The target is the antitoxin SocA-like Panacea domain-containing protein from Bacilli: MSKPYLAMYVADYIIDYCNKHDIEINNLKLQKVMYYLQAKSLVETNEPLIDEELQKWKYGPVVPTVYHEYKNNGAGNISDIGPILREAKPGEKANFLGRYVQEIYSPELIGQDDRESINEVVNSLSKYTGFELVNKTHEHSIWKNAESRINEGAQGIMYTDEEIKNFFTNNEEAQLWKQA

The starting design is a 70-residue minibinder: GPLRKFTPAEKVSVRRTLAEAEASIASRFGGPERRRLSRMARLIREVFRAGDIDADILLDSLEQLKNLAQ

Modelled complex:
Amino acid sequence: MSKPYLAMYVADYIIDYCNKHDIEINNLKLQKVMYYLQAKSLVETNEPLIDEELQKWKYGPVVPTVYHEYKNNGAGNISDIGPILREAKPGEKANFLGRYVQEIYSPELIGQDDRESINEVVNSLSKYTGFELVNKTHEHSIWKNAESRINEGAQGIMYTDEEIKNFFTNNEEAQLWKQA
Amino acid sequence: GPLRKFTPAEKVSVRRTLAEAEASIASRFGGPERRRLSRMARLIREVFRAGDIDADILLDSLEQLKNLAQ
Repeated sequence: MSKPYLAMYVADYIIDYCNKHDIEINNLKLQKVMYYLQAKSLVETNEPLIDEELQKWKYGPVVPTVYHEYKNNGAGNISDIGPILREAKPGEKANFLGRYVQEIYSPELIGQDDRESINEVVNSLSKYTGFELVNKTHEHSIWKNAESRINEGAQGIMYTDEEIKNFFTNNEEAQLWKQA
Repeated sequence: GPLRKFTPAEKVSVRRTLAEAEASIASRFGGPERRRLSRMARLIREVFRAGDIDADILLDSLEQLKNLAQ
């Protein structure tokens, strides 16, 4: 398979990798790792890694579908992976709501080069807590410019791929994956 | 054919049944199974709120969730 991927494919790959390498990963940190992965892919290849948009939330960037999947883990480590619930492909028999199927997770859902790129980001970010990454993302202009709207309770404020790419291209110090 | 719409009584029943299933899921399940069932419940709620589904299809899926959440 090739990018862009369903966000849950990338999320579950990150969790699986972290568990295999004794790296702690909770829902908060997972969201930040996914943001930096999207940034790396846009800067280095001009293509998104994730086929879903991130949103600007109080605690920084979030992929909502992934957040809601793991919200019941609270601040705790995510130690297991269940089936992925996704939209049925054209011609595929949907088993739920006439629209969805359940898919067993496999790392081969992510192409080999993209797996290596994800591993790099996960390893580079392993030294930071989720809250340290939140604080860094709050200093990014593309989040900060929305801060007052976020604090007033506005919902659905999206990052665009263009603004992510432009911010990280023009602010190389923010490219944490290069600072391993 | 055209999408069958929910009656007002069905809308009330869907909200009640879904809330009961969500409570059962939270109290009786853990780990990947709780996540699976919670995700199904969330999708039913989202599609119901959007209103772009045949009522019989949504009711079938809600019954499926109820049976799994026992």

At the site, the target's acidic Glu69 and Asp80 meet binder helix 2, while its hydrophobic loop residues Phe96 and Leu97 meet helices 2 and 3. All structures and binding outcomes here are computed, not measured, and may be mistaken.

Each variant is made from, and compared with, the best design so far, called the template. Substituted residues are always the binder's, and their contact partners the target's.

Q: Arg42 hydrogen-bonds to target His68, while Ser61 touches Phe96 and Leu97 and bonds to the latter's backbone. What follows from arginine 42 to tryptophan and serine 61 to glutamate?

A: The predicted effect is negative, so the template stays. No reliable pose emerges. A charge beside the hydrophobic loop may be costly, but either substitution could be responsible.

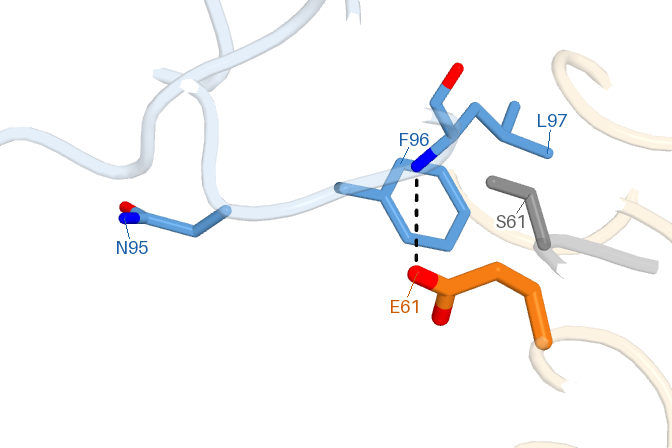
Serine 61 to glutamate near Phe96 and Leu97, with the old side chain gray, the new orange and target residues blue. In every panel, a dashed line is a polar contact in that particular model; the text counts only contacts that most of the models share.

Q: Asp52 forms a salt bridge and a backbone hydrogen bond with target Arg99, and Gln64 grazes Asn95 and Phe96. What about aspartate 52 to asparagine with glutamine 64 to methionine?

A: The prediction is about level, and the template is kept. Met64 remains peripheral, and Asn52 retains only the backbone bond, suggesting the salt bridge matters little.

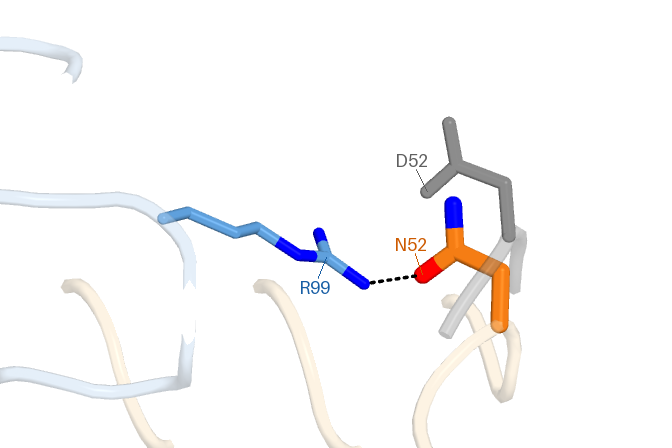
Aspartate 52 to asparagine beside target Arg99.

Q: How do alanine 26 to threonine, valine 47 to glutamate and glutamine 64 to arginine fare? Ala26 has no lasting contact, Val47 rests on target Leu97 and Arg99, and Gln64 skims the loop.

A: The variant is inferior by the score, and its placement is uncertain. A carboxylate may suit Leu97 poorly, though its effect is not isolated.

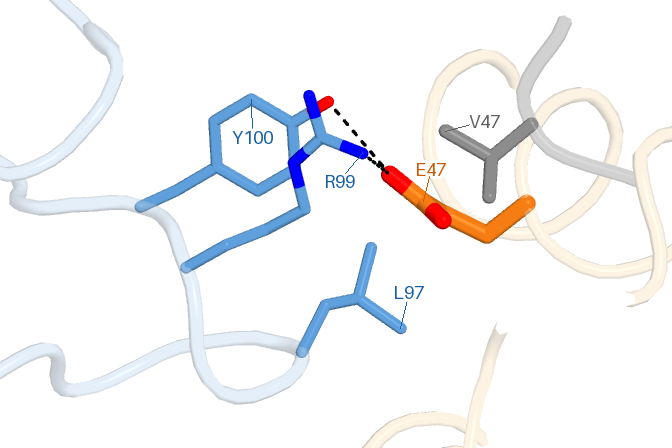
Valine 47 to glutamate near target Leu97, Arg99 and Tyr100.

Q: Val47, Leu58 and Ser61 all touch target Leu97. What comes of valine 47 to leucine, leucine 58 to phenylalanine and serine 61 to glutamate?

A: The modelled interaction gets much weaker, with no dependable pose. All three side chains grow, plausibly crowding Leu97.

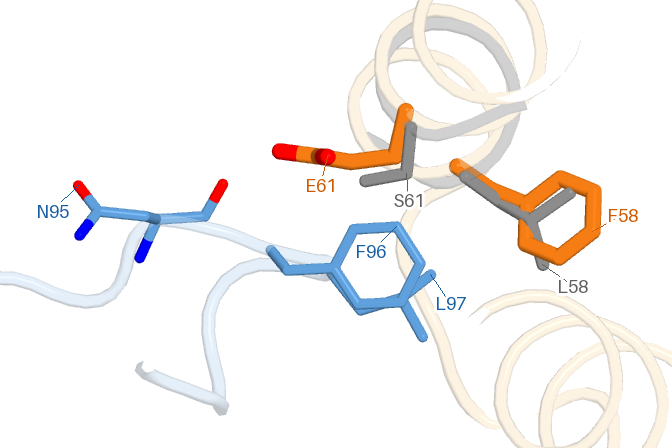
Serine 61 to glutamate and leucine 58 to phenylalanine, laid onto the earlier pose near target Phe96 and Leu97.

Q: Arg39 pairs with target Glu69, Arg42 bonds to His68, and Leu43 nestles among Leu85, Phe96 and Tyr100. What do arginine 39 to tyrosine, arginine 42 to tyrosine and leucine 43 to alanine do?

A: The variant comes out far behind in the prediction and cannot be placed reliably. Removing both a salt bridge and hydrophobic bulk probably undermines helix 2's hold.

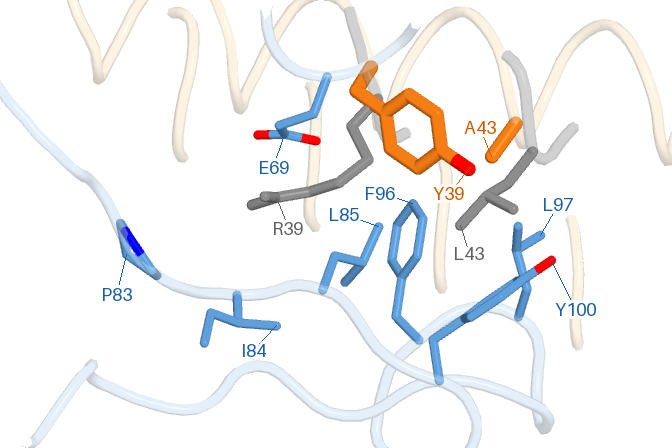
Arginine 39 to tyrosine and leucine 43 to alanine near target Glu69, Leu85, Phe96 and Tyr100.

Q: Glu33 has no regular partner, and Gln64 only brushes target Asn95 and Phe96. What about glutamate 33 to glutamine with glutamine 64 to arginine?

A: The predicted effect is strongly positive, and this becomes the template. In a shifted pose, Gln33 touches Asp80 and Gly82, bonding backbone to backbone with Asp80. Arg64 hydrogen-bonds to Gln102 and the Asn95 backbone. Less repulsion near Asp80 and arginine's reach may both help, although Arg64 did not rescue the earlier variant carrying Glu47.

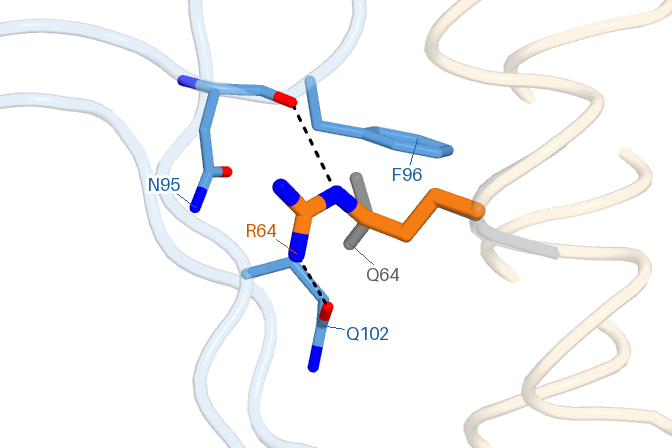
Glutamine 64 to arginine near target Asn95 and Gln102, with the old binder laid onto the new pose.

Q: Arg36 now forms salt bridges with target Asp12 and Glu69 and bonds to Tyr70 and the Gly82 backbone, while Met40 lies against Phe96 and Gln102. How do arginine 36 to lysine and methionine 40 to aspartate fare?

A: By the score, the variant is far inferior. The binder shifts, Lys36 scarcely reaches Gln102, and Asp40 keeps only Phe96. Lysine may be unable to reproduce arginine's branched hydrogen bonding, and aspartate is an unlikely partner for an aromatic ring.

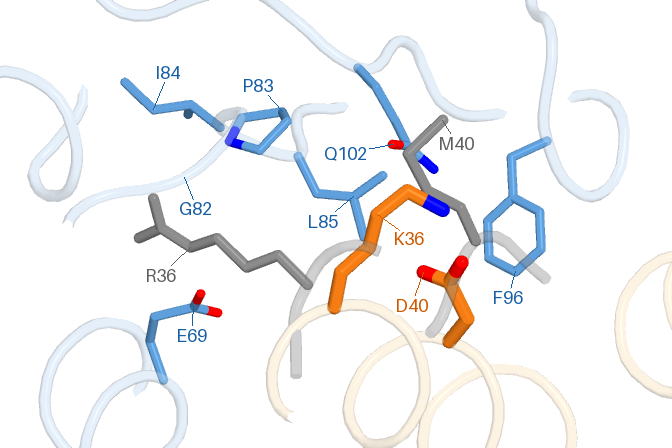
Arginine 36 to lysine and methionine 40 to aspartate near target Glu69, Phe96 and Gln102.

Q: Arg64 bonds to target Asn95 and Gln102, and Leu68 touches Pro83, Gln102 and Ile104. What follows from arginine 64 to glutamate and leucine 68 to tyrosine?

A: A large negative effect is predicted. Glu64 makes only glancing contact, and Tyr68 loses Gln102. The missing arginine hydrogen bonds are one likely cause.

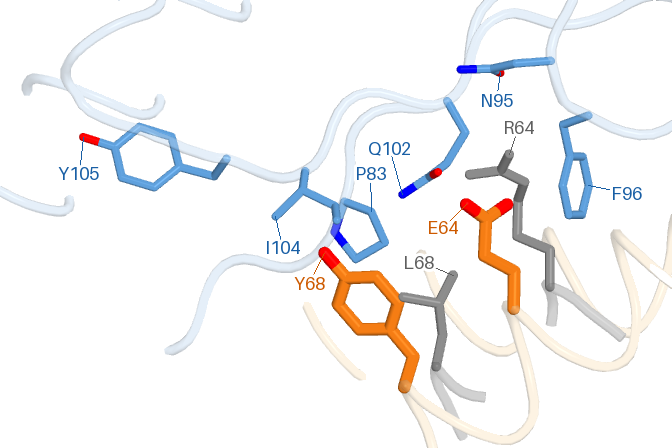
Leucine 68 to tyrosine and arginine 64 to glutamate near target Pro83, Asn95 and Gln102.

Q: What about isoleucine 57 to methionine and arginine 64 to tyrosine, where Ile57 touches target Leu97 and Arg64 links Asn95 and Gln102?

A: The modelled interaction gets far weaker. Met57 keeps Leu97 and adds Gly98. Tyr64 bonds to Gln102 but not Asn95, and binder Leu68 leaves Pro83 and Gln102. A rigid ring may fit here less well than flexible arginine.

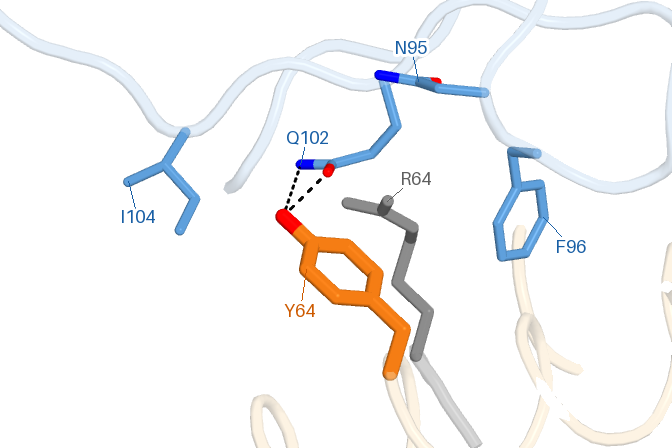
Arginine 64 to tyrosine near target Asn95 and Gln102.

Q: Arg35 touches target Asn72 and bonds to Asn73, Ile44 meets Phe96 and Leu97, and Leu58 meets Leu97. What comes of arginine 35 to histidine, isoleucine 44 to histidine and leucine 58 to methionine?

A: This variant comes out behind in the prediction. His35 bonds to Asn72, His44 keeps both partners, and Met58 hardly reaches Leu97. Poorer hydrophobic cover of the loop is a possible explanation.

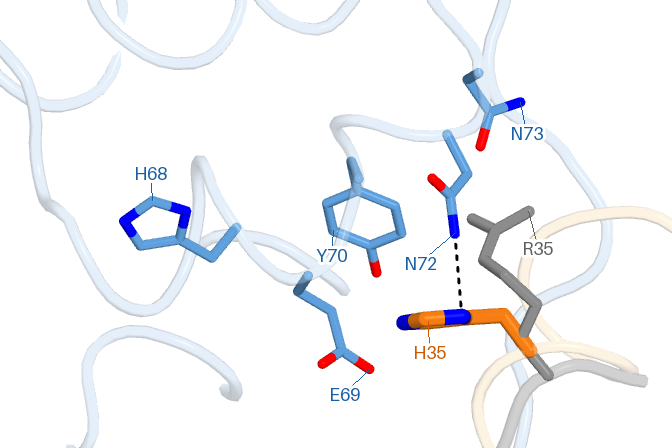
Arginine 35 to histidine near target Asn72 and Asn73.

Q: Arg36 bridges target Asp12 and Glu69, Ile57 touches Leu97, and Leu68 meets Pro83, Gln102 and Ile104. How do arginine 36 to glutamine, isoleucine 57 to lysine and leucine 68 to tyrosine fare?

A: The predicted effect is strongly negative, and no trustworthy pose appears. Neutral glutamine cannot form the salt bridges, which may explain part of the loss.

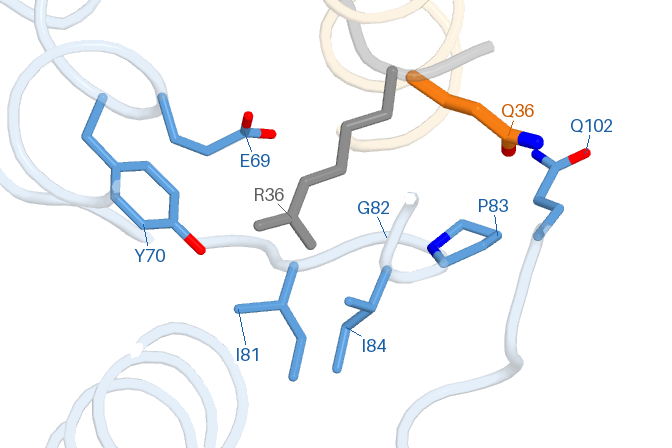
Arginine 36 to glutamine near target Glu69, Tyr70 and Gly82.

Q: Pro32 rests on target Tyr70 and Ser79, Gln33 on Asp80 and Gly82, and Val47 on Leu97. What do proline 32 to alanine, glutamine 33 to glutamate and valine 47 to histidine do?

A: The result is inferior by the score. Ala32's backbone bonds to Asp80 and His47 bonds to Tyr100, but Glu33 disengages and binder Arg36 loses its salt bridges as the pose shifts. Renewed repulsion from Asp80 could contribute.

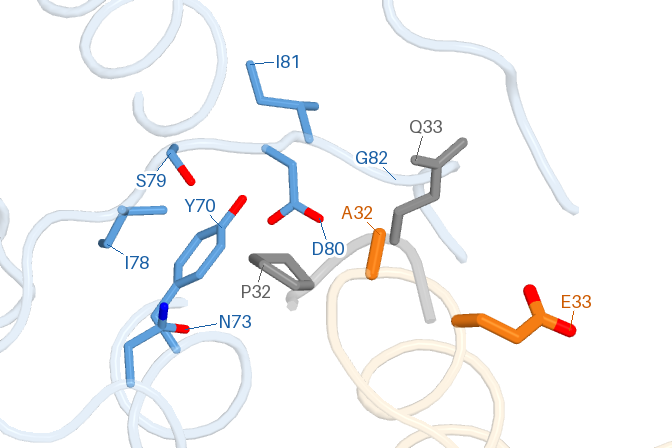
Proline 32 to alanine and glutamine 33 to glutamate near target Tyr70 and Asp80.

Q: With Gln33 against target Asp80 and Arg36 paired with Asp12 and Glu69, what follows from glutamine 33 to arginine and arginine 36 to glutamate?

A: In the prediction, the variant falls far behind. The pose moves, Arg33 finds no stable partner, and Glu36 bonds to Gln102 instead. The target's acids probably repel the reversed charge at 36.

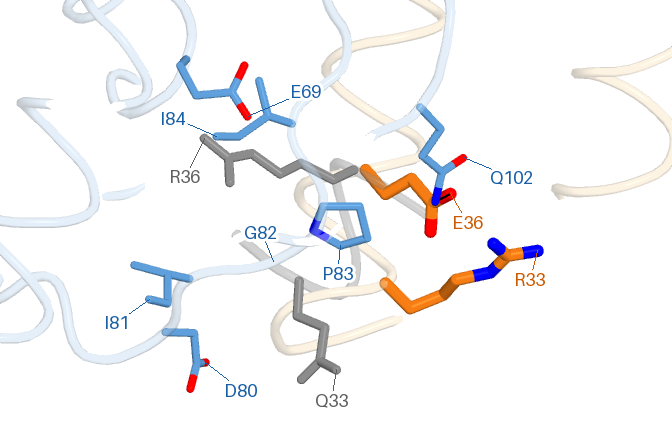
Arginine 36 to glutamate and glutamine 33 to arginine near target Glu69, Asp80 and Gln102.

Q: What about arginine 36 to histidine, at those same salt bridges, with isoleucine 57 to methionine, against target Leu97?

A: The modelled interaction gets much weaker. His36 turns to Pro83 and Gln102, while Met57 touches Leu97 and Gly98. Histidine, shorter and mostly neutral, seems unable to bridge the acids.

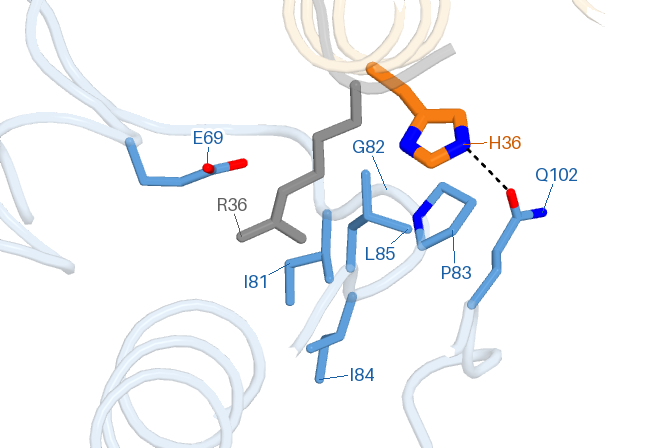
Arginine 36 to histidine near target Glu69, Pro83 and Gln102.

Q: Pro32 touches target Tyr70 and Ser79, Val47 touches Leu97, and Lys66 lacks a consistent partner. How do proline 32 to asparagine, valine 47 to histidine and lysine 66 to arginine fare?

A: The variant is far superior by the score and becomes the template. Asn32 keeps Tyr70 and hydrogen-bonds to Asn73 and Asp80, though binder Gln33 gives up its packing. His47 only grazes Leu97, and Arg66 stays unengaged. The contacts point to asparagine's amide, which both donates and accepts hydrogen bonds, but no variant isolates it.

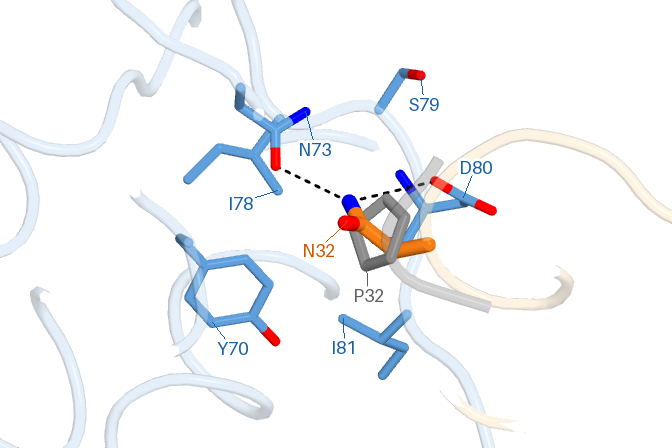
Proline 32 to asparagine near target Tyr70, Asn73 and Asp80.

Q: Leu37 and Leu68 both touch target Pro83, and Leu68 also meets Gln102. What comes of leucine 37 to glycine and leucine 68 to phenylalanine?

A: The predicted effect is large and negative. Gly37 nearly loses Pro83, while Phe68 keeps it but loses Gln102. Glycine removes packing and may also loosen helix 2.

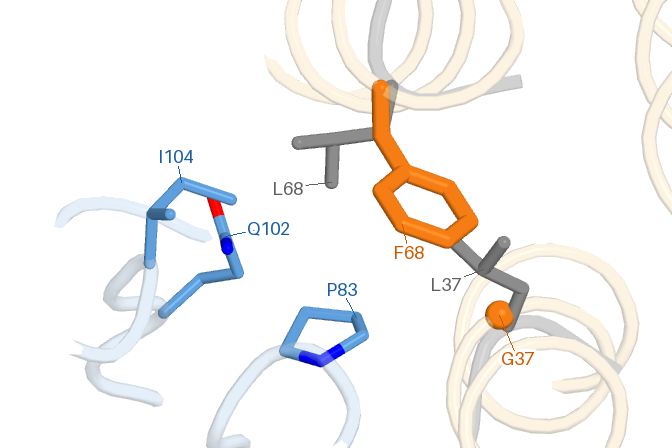
Leucine 68 to phenylalanine and leucine 37 to glycine near target Pro83 and Gln102.

Q: Arg36 still bridges target Asp12 and Glu69, while Ile44 and Ser61 meet Phe96 and Leu97. What do arginine 36 to tryptophan, isoleucine 44 to lysine and serine 61 to glutamate do?

A: The variant comes out far behind in the prediction. The pose shifts, Trp36 lies along Pro83, Ile84, Leu85 and Gln102, and binder Asn32 loses Tyr70 and Asn73. Lys44 and Glu61 still touch the hydrophobic loop. Their charges and the lost salt bridges may all be costly.

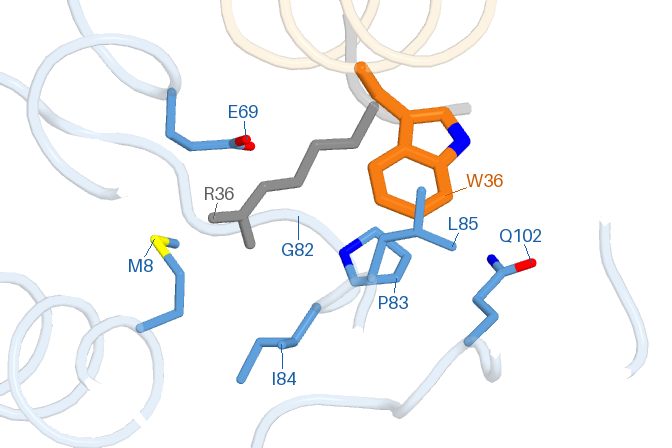
Arginine 36 to tryptophan near target Glu69, Pro83 and Leu85.

The best design, far ahead of the start in the prediction and with a confidently modelled interface, carries Asn32, Gln33, His47, Arg64 and Arg66: GPLRKFTPAEKVSVRRTLAEAEASIASRFGGNQRRRLSRMARLIREHFRAGDIDADILLDSLERLRNLAQ

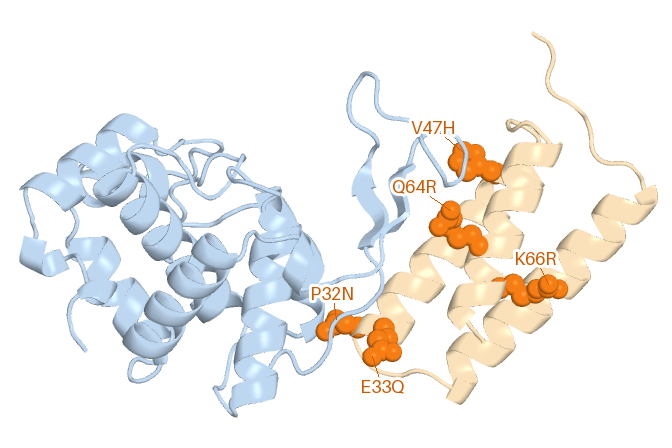
The final complex, target pale blue and binder pale orange, with side chains that differ from the start as orange spheres.

On the binder, the predictions favor arginine at 36, bridging target Asp12 and Glu69, with Arg39 also pairing with Glu69. They favor neutral amides at 32 and 33 beside target Asp80, and arginine at 64 reaching Asn95 and Gln102. Around target Phe96, Leu97 and Tyr100, they favor keeping the binder's hydrophobic Met40, Leu43, Ile44, Ile53 and Ile57 and its small Ser61, with leucines at 37 and 68 against target Pro83.

They disfavor replacing Arg36, even with lysine, putting acids at 33 or 64, and adding charge or crowding around the hydrophobic loop. Because every variant combines substitutions, each of these preferences remains an inference.